# Binding a tryptophan loop on a DUF1902 protein

A tryptophan set in a loop, with an aspartate beside it, was the landmark of this site on a DUF1902 domain-containing protein from Saccharomonospora. The binder was a helical minibinder of 77 residues.

Target sequence: MTQQIELMLRFDWGAGPFWVSVDQSISDDYSVEDITEVIAVSEVLLAEIAAWNQRYQQTFDHADPASSGIADPEKQKQWVDEGLQLARRLKYEVGPAVQVTYVPLGGQESIISA

Starting binder: SAARAIFGQLSFGYFREGPSVEELLRKYREMEDDDERRAAIAELEEILADLESNPDDKRAVRLAERVRIALEILRSQ

This is the structural model for those sequences.
């Protein structure tokens, strides 16, 4: 029997950015350091996803958490759009057997087609 | 409780929790009830202690980090 693997790219504070479900299970989150334990992804793409994720993670304001995030709406949209492009590259690398979704921060998830 | 709703059924293992830390941050921006906030802090402190008692469990370690961030958010009042 073939396992169904679902891979989600989704930002959350102190988590992810990879979320993996097998056979419709509840997802577990994986860091860029851990994801290769379950899914093969090139080191180049992992480095780019790591940098993308860290740029948002580092906006967490420990003195004033309510102000965390990218304040400029256009820069936030650019960062979200970069995540979409990374998810498309992720889909290309993992192939047709792995469903890939992207969940834009503040938006609706979408299944990524090749 | 609010903490349980945010992080699911943490006391029985590492199930996929409900709302994310980002959702907690949005809820915190709107929270005005000090008693609700203090109750959430107390519950999350209990959850964190339980998670830290399992330092060899990789999922417990990862979830503990999310709980620490949630506590940081709630304590910033």
């Amino acid at each position: 029997m073939t396992q169904q693997i679902e891979l989600m790219l989704r930002f959350d504070w102190g988590a992810g950015p990879f979320w993996v479900s097998v056979d419709q299970s509840i997802s577990d989150d994986y860091s860029v350091e851990d994801i290769t334990e379950v899914i093969a992804v090139s080191e180049v793409l992992l480095a780019e996803i790591a940098a993308w994720n860290q740029r948002y993670q580092q906006t967490f304001d420990h003195a004033d958490p309510a102000s965390s995030g990218i304040a400029d709406p256009e820069k936030q949209k650019q960062w979200v759009d970069e995540g979409l492009q990374l998810a498309r590259r992720l889909k290309y690398e993992v192939g047709p057997a792995v469903q890939v979704t992207y969940v834009p921060l503040g938006g609706q998830e979408s299944i990524i087609s090749a | 409780s609010a903490a349980r709703a945010i992080f699911g059924q943490l006391s029985f293992g590492y199930f996929r929790e409900g709302p994310s830390v980002e959702e907690l941050l949005r809820k915190y921006r709107e929270m005005e009830d000090d008693d609700e906030r203090r109750a959430a802090i107390a519950e999350l402190e209990e959850i964190l202690a339980d998670l830290e008692s399992n330092p060899d469990d990789k999922r417990a370690v990862r979830l503990a980090e999310r709980v620490r961030i949630a506590l940081e958010i709630l304590r910033s009042q």

Nothing was measured in a laboratory: every structure and outcome here was a computed prediction.

At the start, binder helix 2 met that pair, target Asp12 and Trp13. Helix 4 ran from the target's acidic patch (Asp28, Asp29, Asp34 and Glu37) to its ring-shaped side chains Phe60, His62 and Pro65. The binder loop preceding helix 2 touched target Ile26. Each mutant was made from, and compared with, the best design so far, called the incumbent. Residues below belong to the binder unless marked as the target's.

## Helix 4 and the rim of the site

In summary, p.Arg16Leu, p.Arg59Ser and p.Ser76Ala together made a neutral change in predicted binding. In the loop, Leu16 only grazed target Ile26, where arginine had rested. On helix 4, Ser59 gave up packing and a salt bridge with target Asp28, while Ala76 lay against target Pro65 as serine had. The salt bridge seemed dispensable, although opposing effects could have cancelled. The starting design remained the incumbent.

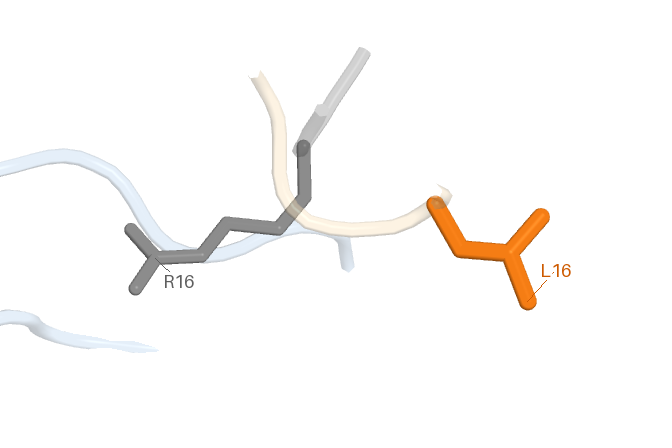
The site of p.Arg16Leu, with the old side chain in gray overlaid on the new pose and the new one in orange; target residues, blue in close-ups, were too distant to draw. The close-ups each come from a single predicted structure, whose polar contacts are dashed; the description keeps to bonds found in a majority of the models.

With p.Arg16Trp, p.Glu65Thr and p.Arg66Met, predicted affinity fell. Arg66 on helix 4 had formed a salt bridge with target Asp12 and leaned on target Ala15 and Trp19. Glu65 had brushed target Gly14, and Arg16 had met target Ile26. Losing the charge at 66 was a plausible cause, but the mutant could not be placed reliably and no mutation was isolated. It was dropped.

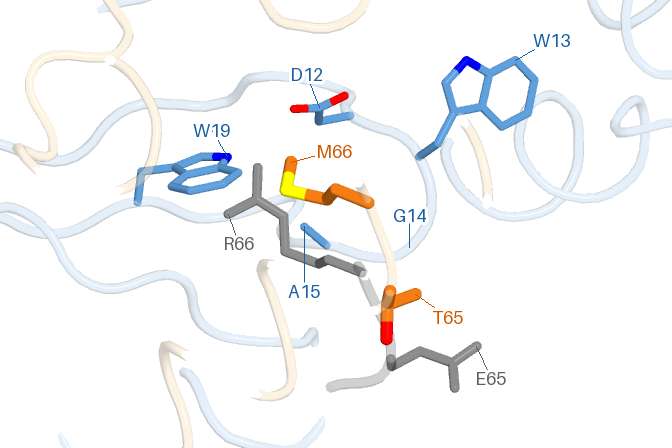
Mutations p.Arg66Met and p.Glu65Thr, with target Asp12, Gly14, Ala15 and Trp19.

The short version for p.Glu72Ile was essentially no change in predicted binding. Near the end of helix 4, isoleucine kept glutamate's packing against target Phe60 and His62 but could not hydrogen-bond to the histidine. The binder shifted, and Glu22 left target Leu105. Packing may have been enough at position 72. The incumbent stayed.

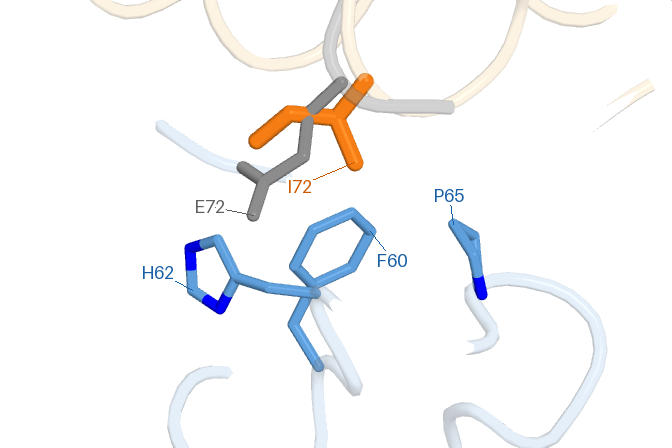
Mutation p.Glu72Ile beside target Phe60, His62 and Pro65.

The verdict on p.Lys58Arg was a predicted improvement. Lysine, early in helix 4, had formed salt bridges with target Asp34 and Glu37. Arginine instead hydrogen-bonded to the backbone of target Asp29 and lay against target Tyr30. Its flat guanidinium group suits both jobs, which may explain the gain even though Arg62 lost its own bond to that backbone and Arg16 left target Ile26. This mutant became the incumbent.

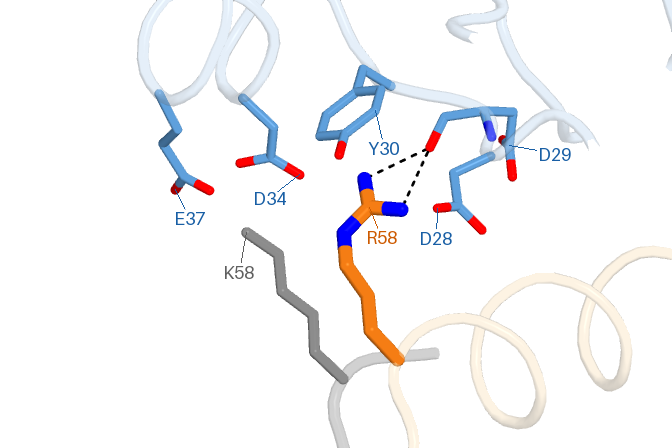
Mutation p.Lys58Arg among target Asp29, Tyr30, Asp34 and Glu37.

## The binder loop and the helices beside it

With p.Gly18Pro, p.Asp35Ala and p.Asn54Arg, modelled affinity rose. Gly18 had hardly reached target Arg10, whereas proline settled against target Trp19 and Ser27, and Arg66 gained a salt bridge with target Asp29. Positions 35, in helix 3, and 54, in a later loop, made no lasting contact before or after. Proline's rigid, nonpolar ring offered one explanation, but the other mutations also made the binder less negative toward an acidic target. All three were carried forward.

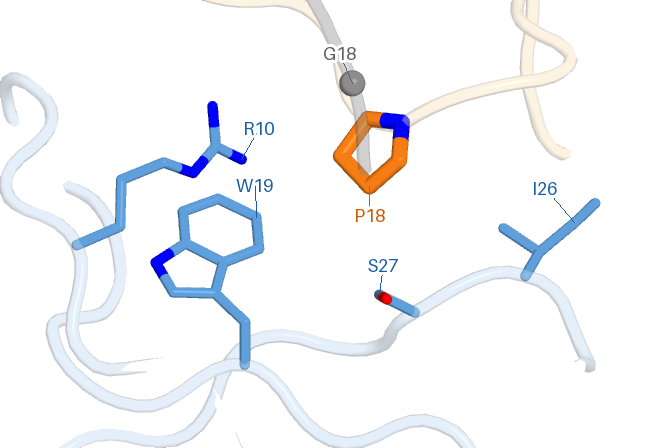
Mutation p.Gly18Pro with target Arg10, Trp19, Ile26 and Ser27.

In short, p.Pro19Gly, p.Glu23Leu and p.Arg59Gln gave much better predicted binding. Pro19 had only skimmed target Asp12; now Gly19 and Ser20 both made backbone hydrogen bonds to it. Pro18 also reached target Met8, and Arg26 bonded to the backbone of target Ser68. Position 23 stayed out of contact, Gln59 lost the salt bridge to target Asp28, and Ile73 left target Pro65. Glycine has the backbone NH and flexibility that proline lacks, which may have let the loop fit more closely, though it was never tested alone. All three entered the incumbent.

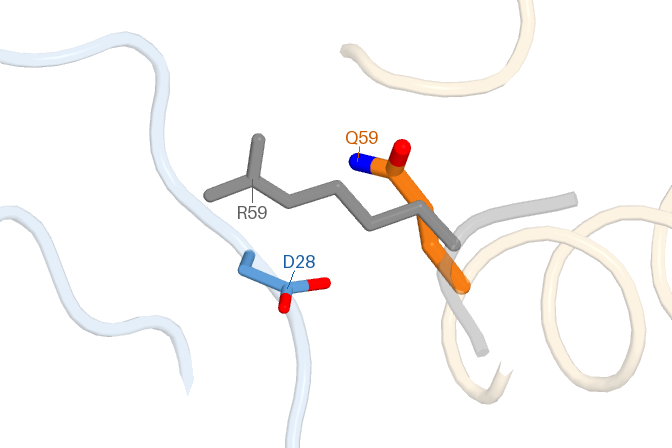
Mutation p.Arg59Gln next to target Asp28.

Taken together, p.Ser20Gly, p.Glu22Leu and p.Ile69Val were a large predicted setback. On helix 2, positions 20 and 22 kept their backbone bonds to target Asp12. Leu22 packed more widely, adding target Phe11, but lost glutamate's hydrogen bond to target Trp13. On helix 4, the shorter Val69 kept target Phe60 without reaching the tryptophan, and Arg26 lost its bond to target Ser68. A poorer fit around the tryptophan, or a helix loosened by glycine, could have been responsible. None was kept.

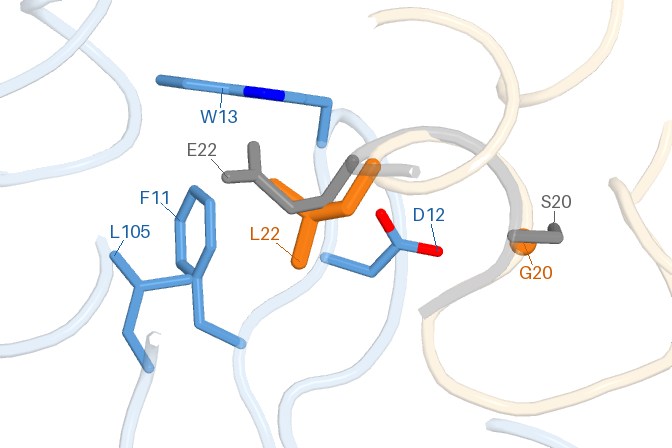
Mutations p.Glu22Leu and p.Ser20Gly, with target Phe11, Asp12, Trp13 and Leu105.

## The acidic patch and the aromatic surface

With p.Pro18Ile, p.Arg58Ile and p.Arg62His, expected affinity fell steeply. In the incumbent, Pro18 had nestled against target Met8, Arg10 and Trp19, while Arg58 and Arg62 had formed salt bridges with target Asp34 and Asp29, respectively. The mutant gave no trustworthy arrangement from which to read new contacts. Removing positive charge opposite the acidic patch probably contributed, and the incumbent stood.

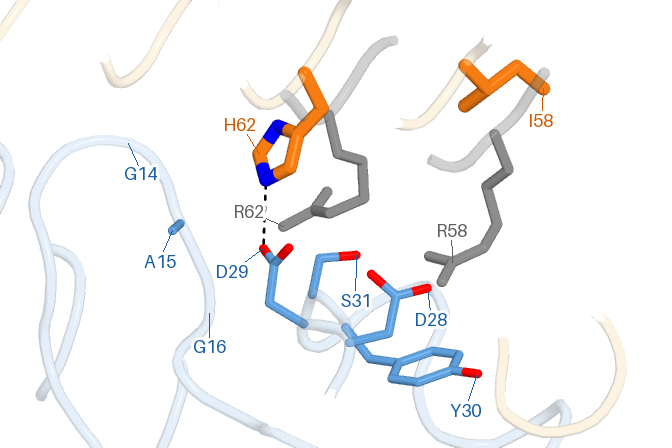
Mutations p.Arg62His and p.Arg58Ile, with target Gly16, Asp28, Asp29 and Tyr30.

The short version for p.Pro18Met, p.Leu25Trp and p.Ile73Trp was much worse modelled binding. Met18 lost proline's packing. Leu25 had fitted against target Trp13, Phe60 and Pro65, but Trp25 found no stable partner, and position 73 moved from target Phe60 to target Pro65 and Ala66. Gly19, Ser20 and Glu22 lost their backbone bonds to target Asp12, although Arg66 gained a salt bridge there. The tryptophans may have been too bulky for this surface. The mutant was set aside.

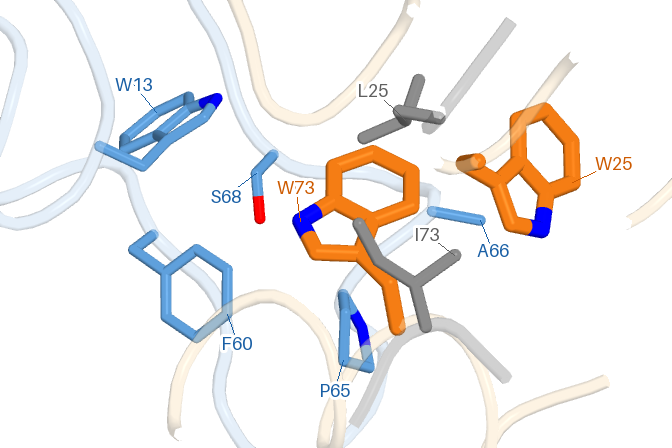
Mutations p.Leu25Trp and p.Ile73Trp, with the old binder overlaid on the new pose, near target Trp13, Phe60, Pro65 and Ala66.

The combination of p.Arg16Tyr, p.Arg62Leu and p.Glu72Arg amounted to a large computed setback. It replaced the residues that had met target Ile26, Asp29, and the Phe60 and His62 pair, respectively. The new placement was too uncertain to interpret, but leucine could not have kept the salt bridge made by Arg62, one possible cause. The incumbent was retained.

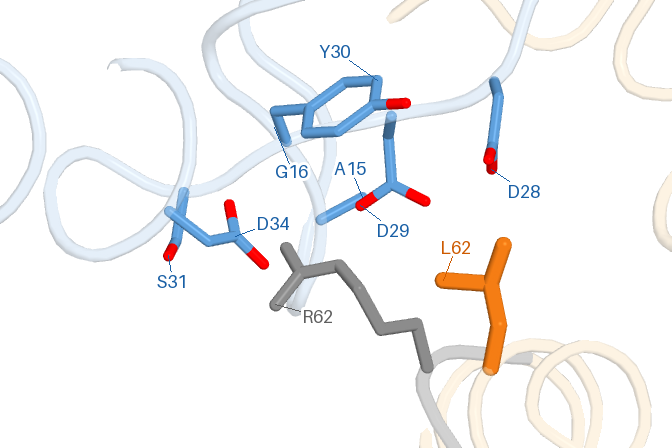
Mutation p.Arg62Leu laid onto the earlier pose, near target Asp28, Asp29, Tyr30 and Asp34.

With p.Arg62Ala alone, predicted affinity dropped sharply. Arginine had packed and paired its charge with target Asp29, whereas alanine made no persistent contact. The binder shifted, Arg29 and Arg58 lost salt bridges to target Asp64 and Asp34, and Arg66 left target Trp19. A long, positive side chain here therefore seemed to hold the wider interface in register, consistent with the histidine and leucine mutants. Arg62 stayed.

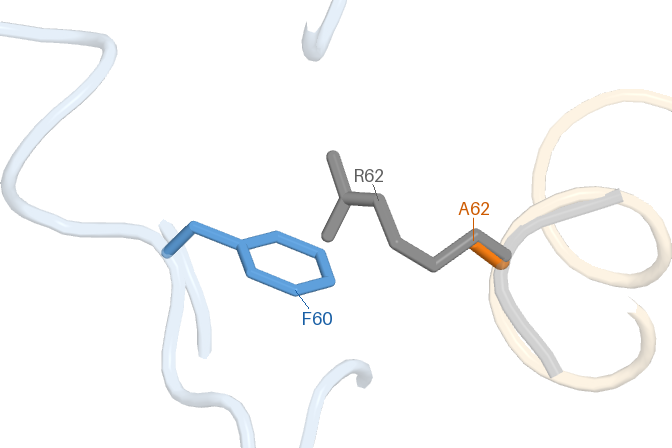
Mutation p.Arg62Ala, with the old binder overlaid on the new pose and target Phe60 drawn.

## Around the target's Asp12

Put briefly, p.Glu17Ser made predicted binding much worse. This loop glutamate had only brushed target Asp12 and Trp19, and the serine mutant could not be positioned with confidence. The contacts did not explain so large an effect. Glu17 was kept.

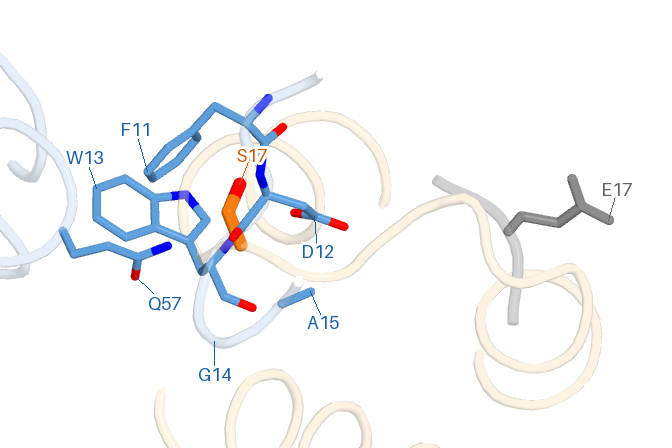
Mutation p.Glu17Ser laid onto the earlier pose, near target Phe11, Asp12, Trp13 and Gln57.

The verdict on p.Glu22Asn was a large predicted setback. Asparagine still hydrogen-bonded to target Trp13 but lost glutamate's packing on target Leu105 and backbone bond to target Asp12. As the binder shifted, Gly19 and Ser20 also released that aspartate and Pro18 left target Met8. New contacts from Phe12 to target Ile26 and Ile73 to target Pro65 did not compensate. Read alongside the leucine mutant, this suggested a need for both reach and a polar tip. Glu22 remained.

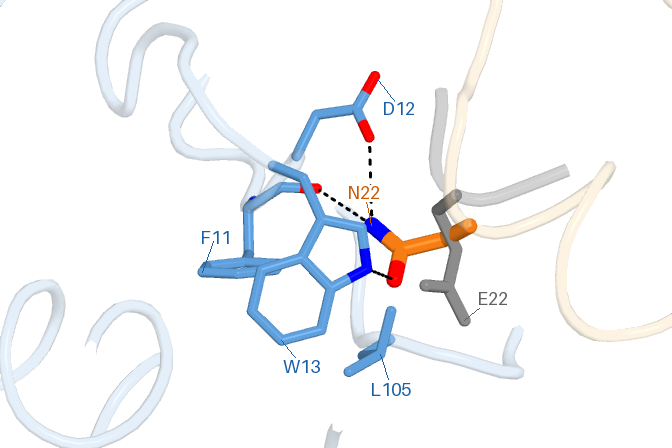
Mutation p.Glu22Asn with target Phe11, Asp12, Trp13 and Leu105.

With p.Arg16Lys, modelled affinity fell a long way. Arginine had rested on target Ile26, while lysine merely grazed target Ser27. Further along the chain, Pro18 lost target Met8, and Gly19 and Ser20 lost their bonds to target Asp12. Charge alone was apparently insufficient. Leucine had been tolerated in an early combination, so arginine may have become important only once the loop was remodelled. The incumbent held.

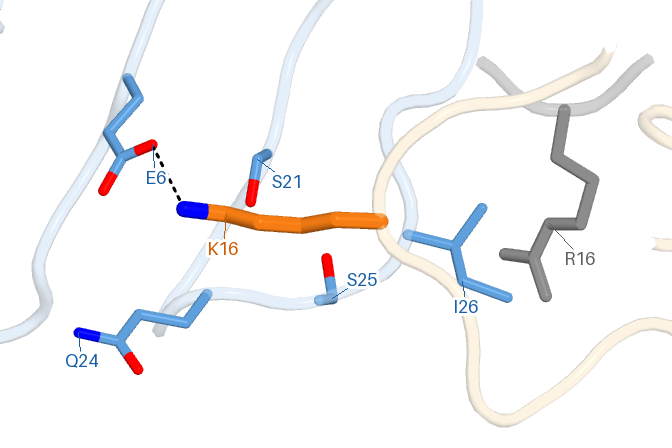
Mutation p.Arg16Lys, with the old binder overlaid on the new pose, near target Glu6, Gln24, Ser25 and Ile26.

The short version for p.Pro18Gly was far weaker expected binding. Restoring the original glycine exchanged packing on target Met8, Arg10 and Trp19 for a faint touch on that arginine. Gly19 and Ser20 let go of target Asp12, and Arg26 of target Ser68, although Arg29 gained a bond to target Ala66 and Ile73 met target Pro65. This single mutation showed that proline mattered in the incumbent, probably through both packing and loop stiffness. Pro18 stayed.

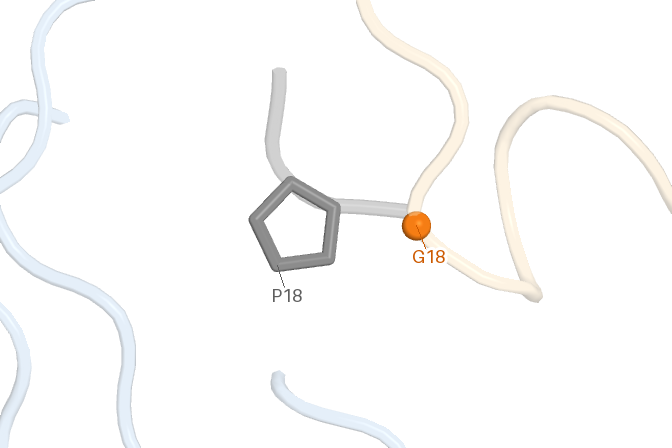
Mutation p.Pro18Gly, with the old binder overlaid on the new pose and no target residue close enough to draw.

## The target's Phe60 surface and binder helix 1

In summary, p.Ile73Lys was a large predicted setback. Isoleucine on helix 4 had lain against target Phe60, and no dependable placement emerged for the mutant. Setting a charged amine against a nonpolar surface can strip it of water without supplying a partner, a plausible cost here. The mutation was discarded.

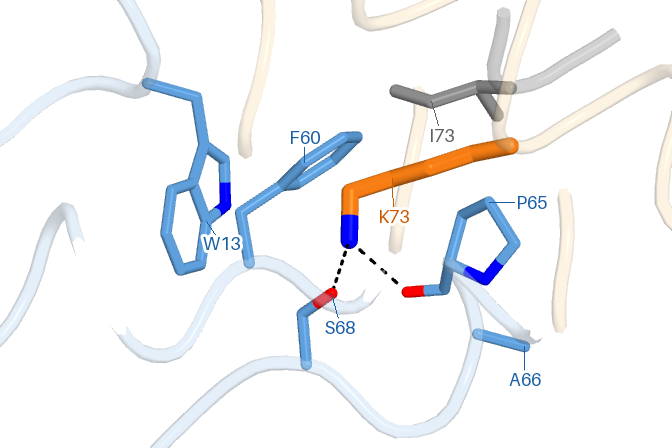
Mutation p.Ile73Lys with target Trp13, Phe60 and Pro65.

With p.Leu25Phe, computed affinity fell heavily. Leucine on helix 2 had sat among target Trp13, Phe60 and Pro65. Phenylalanine left both aromatic rings and lay on target Pro65, Ala66 and Ser68. Nearby, Arg26, Tyr28 and Arg29 lost their respective contacts with target Ser68, Ala66 and Asp64. As with tryptophan, a larger ring seemed unable to occupy leucine's space. Leu25 was retained.

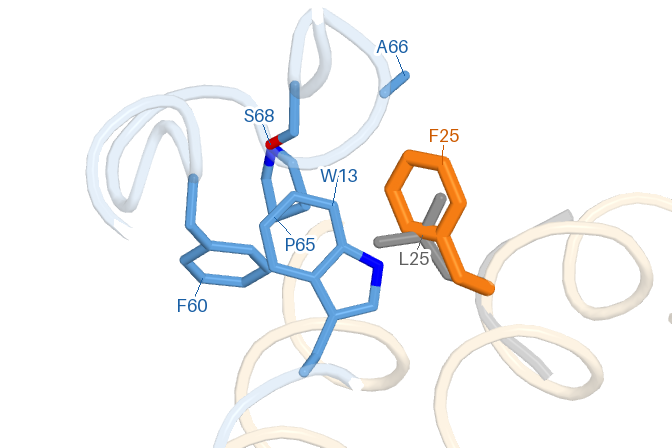
Mutation p.Leu25Phe with target Trp13, Phe60, Pro65, Ala66 and Ser68.

In brief, p.Phe12Glu gave better predicted binding. Neither side chain at this helix 1 position held a contact with the target, although the distant Ile73 regained its packing on target Pro65. The contacts gave no direct explanation, so any effect was presumably indirect. This mutant became the incumbent.

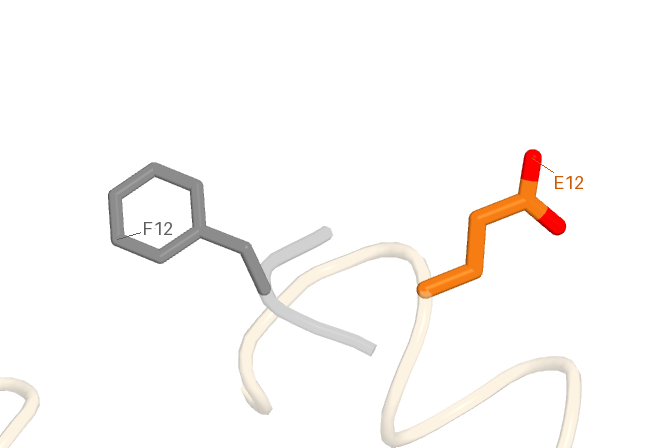
Mutation p.Phe12Glu, with the old binder overlaid on the new pose and no target residue close enough to draw.

## The whole interface

The best design carried p.Phe12Glu, p.Gly18Pro, p.Pro19Gly, p.Glu23Leu, p.Asp35Ala, p.Asn54Arg, p.Lys58Arg and p.Arg59Gln. It was predicted to bind far better than the start, with a confidently modelled interface.

Final binder: SAARAIFGQLSEGYFREPGSVELLLRKYREMEDDAERRAAIAELEEILADLESRPDDRQAVRLAERVRIALEILRSQ

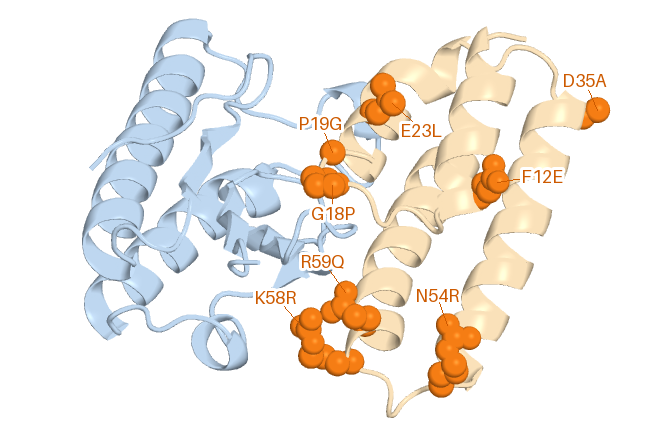
The final complex, with the target pale blue, the binder pale orange and side chains that differ from the start as orange spheres.

The predictions favored a binder that offered the backbone of residues 19 to 22 to target Asp12, with a rigid Pro18 against target Met8, Arg10 and Trp19 and a glycine following it. Around target Trp13, Phe60 and Pro65, they favored the long, polar Glu22 and medium-sized aliphatic side chains: Leu25, Ile73 and, on less direct evidence, Ile69. At the acidic patch they favored arginine at 58 and 62, and possibly at 66, which was changed only in combination.

Positions 59, 72 and 76 appeared more forgiving. The changes to avoid, by these predictions, were aromatic bulk at 25, lysine at 73, a shorter side chain at 22, loss of arginine at 62, and disturbance of Arg16, Glu17 or Pro18 once the loop lay against target Asp12.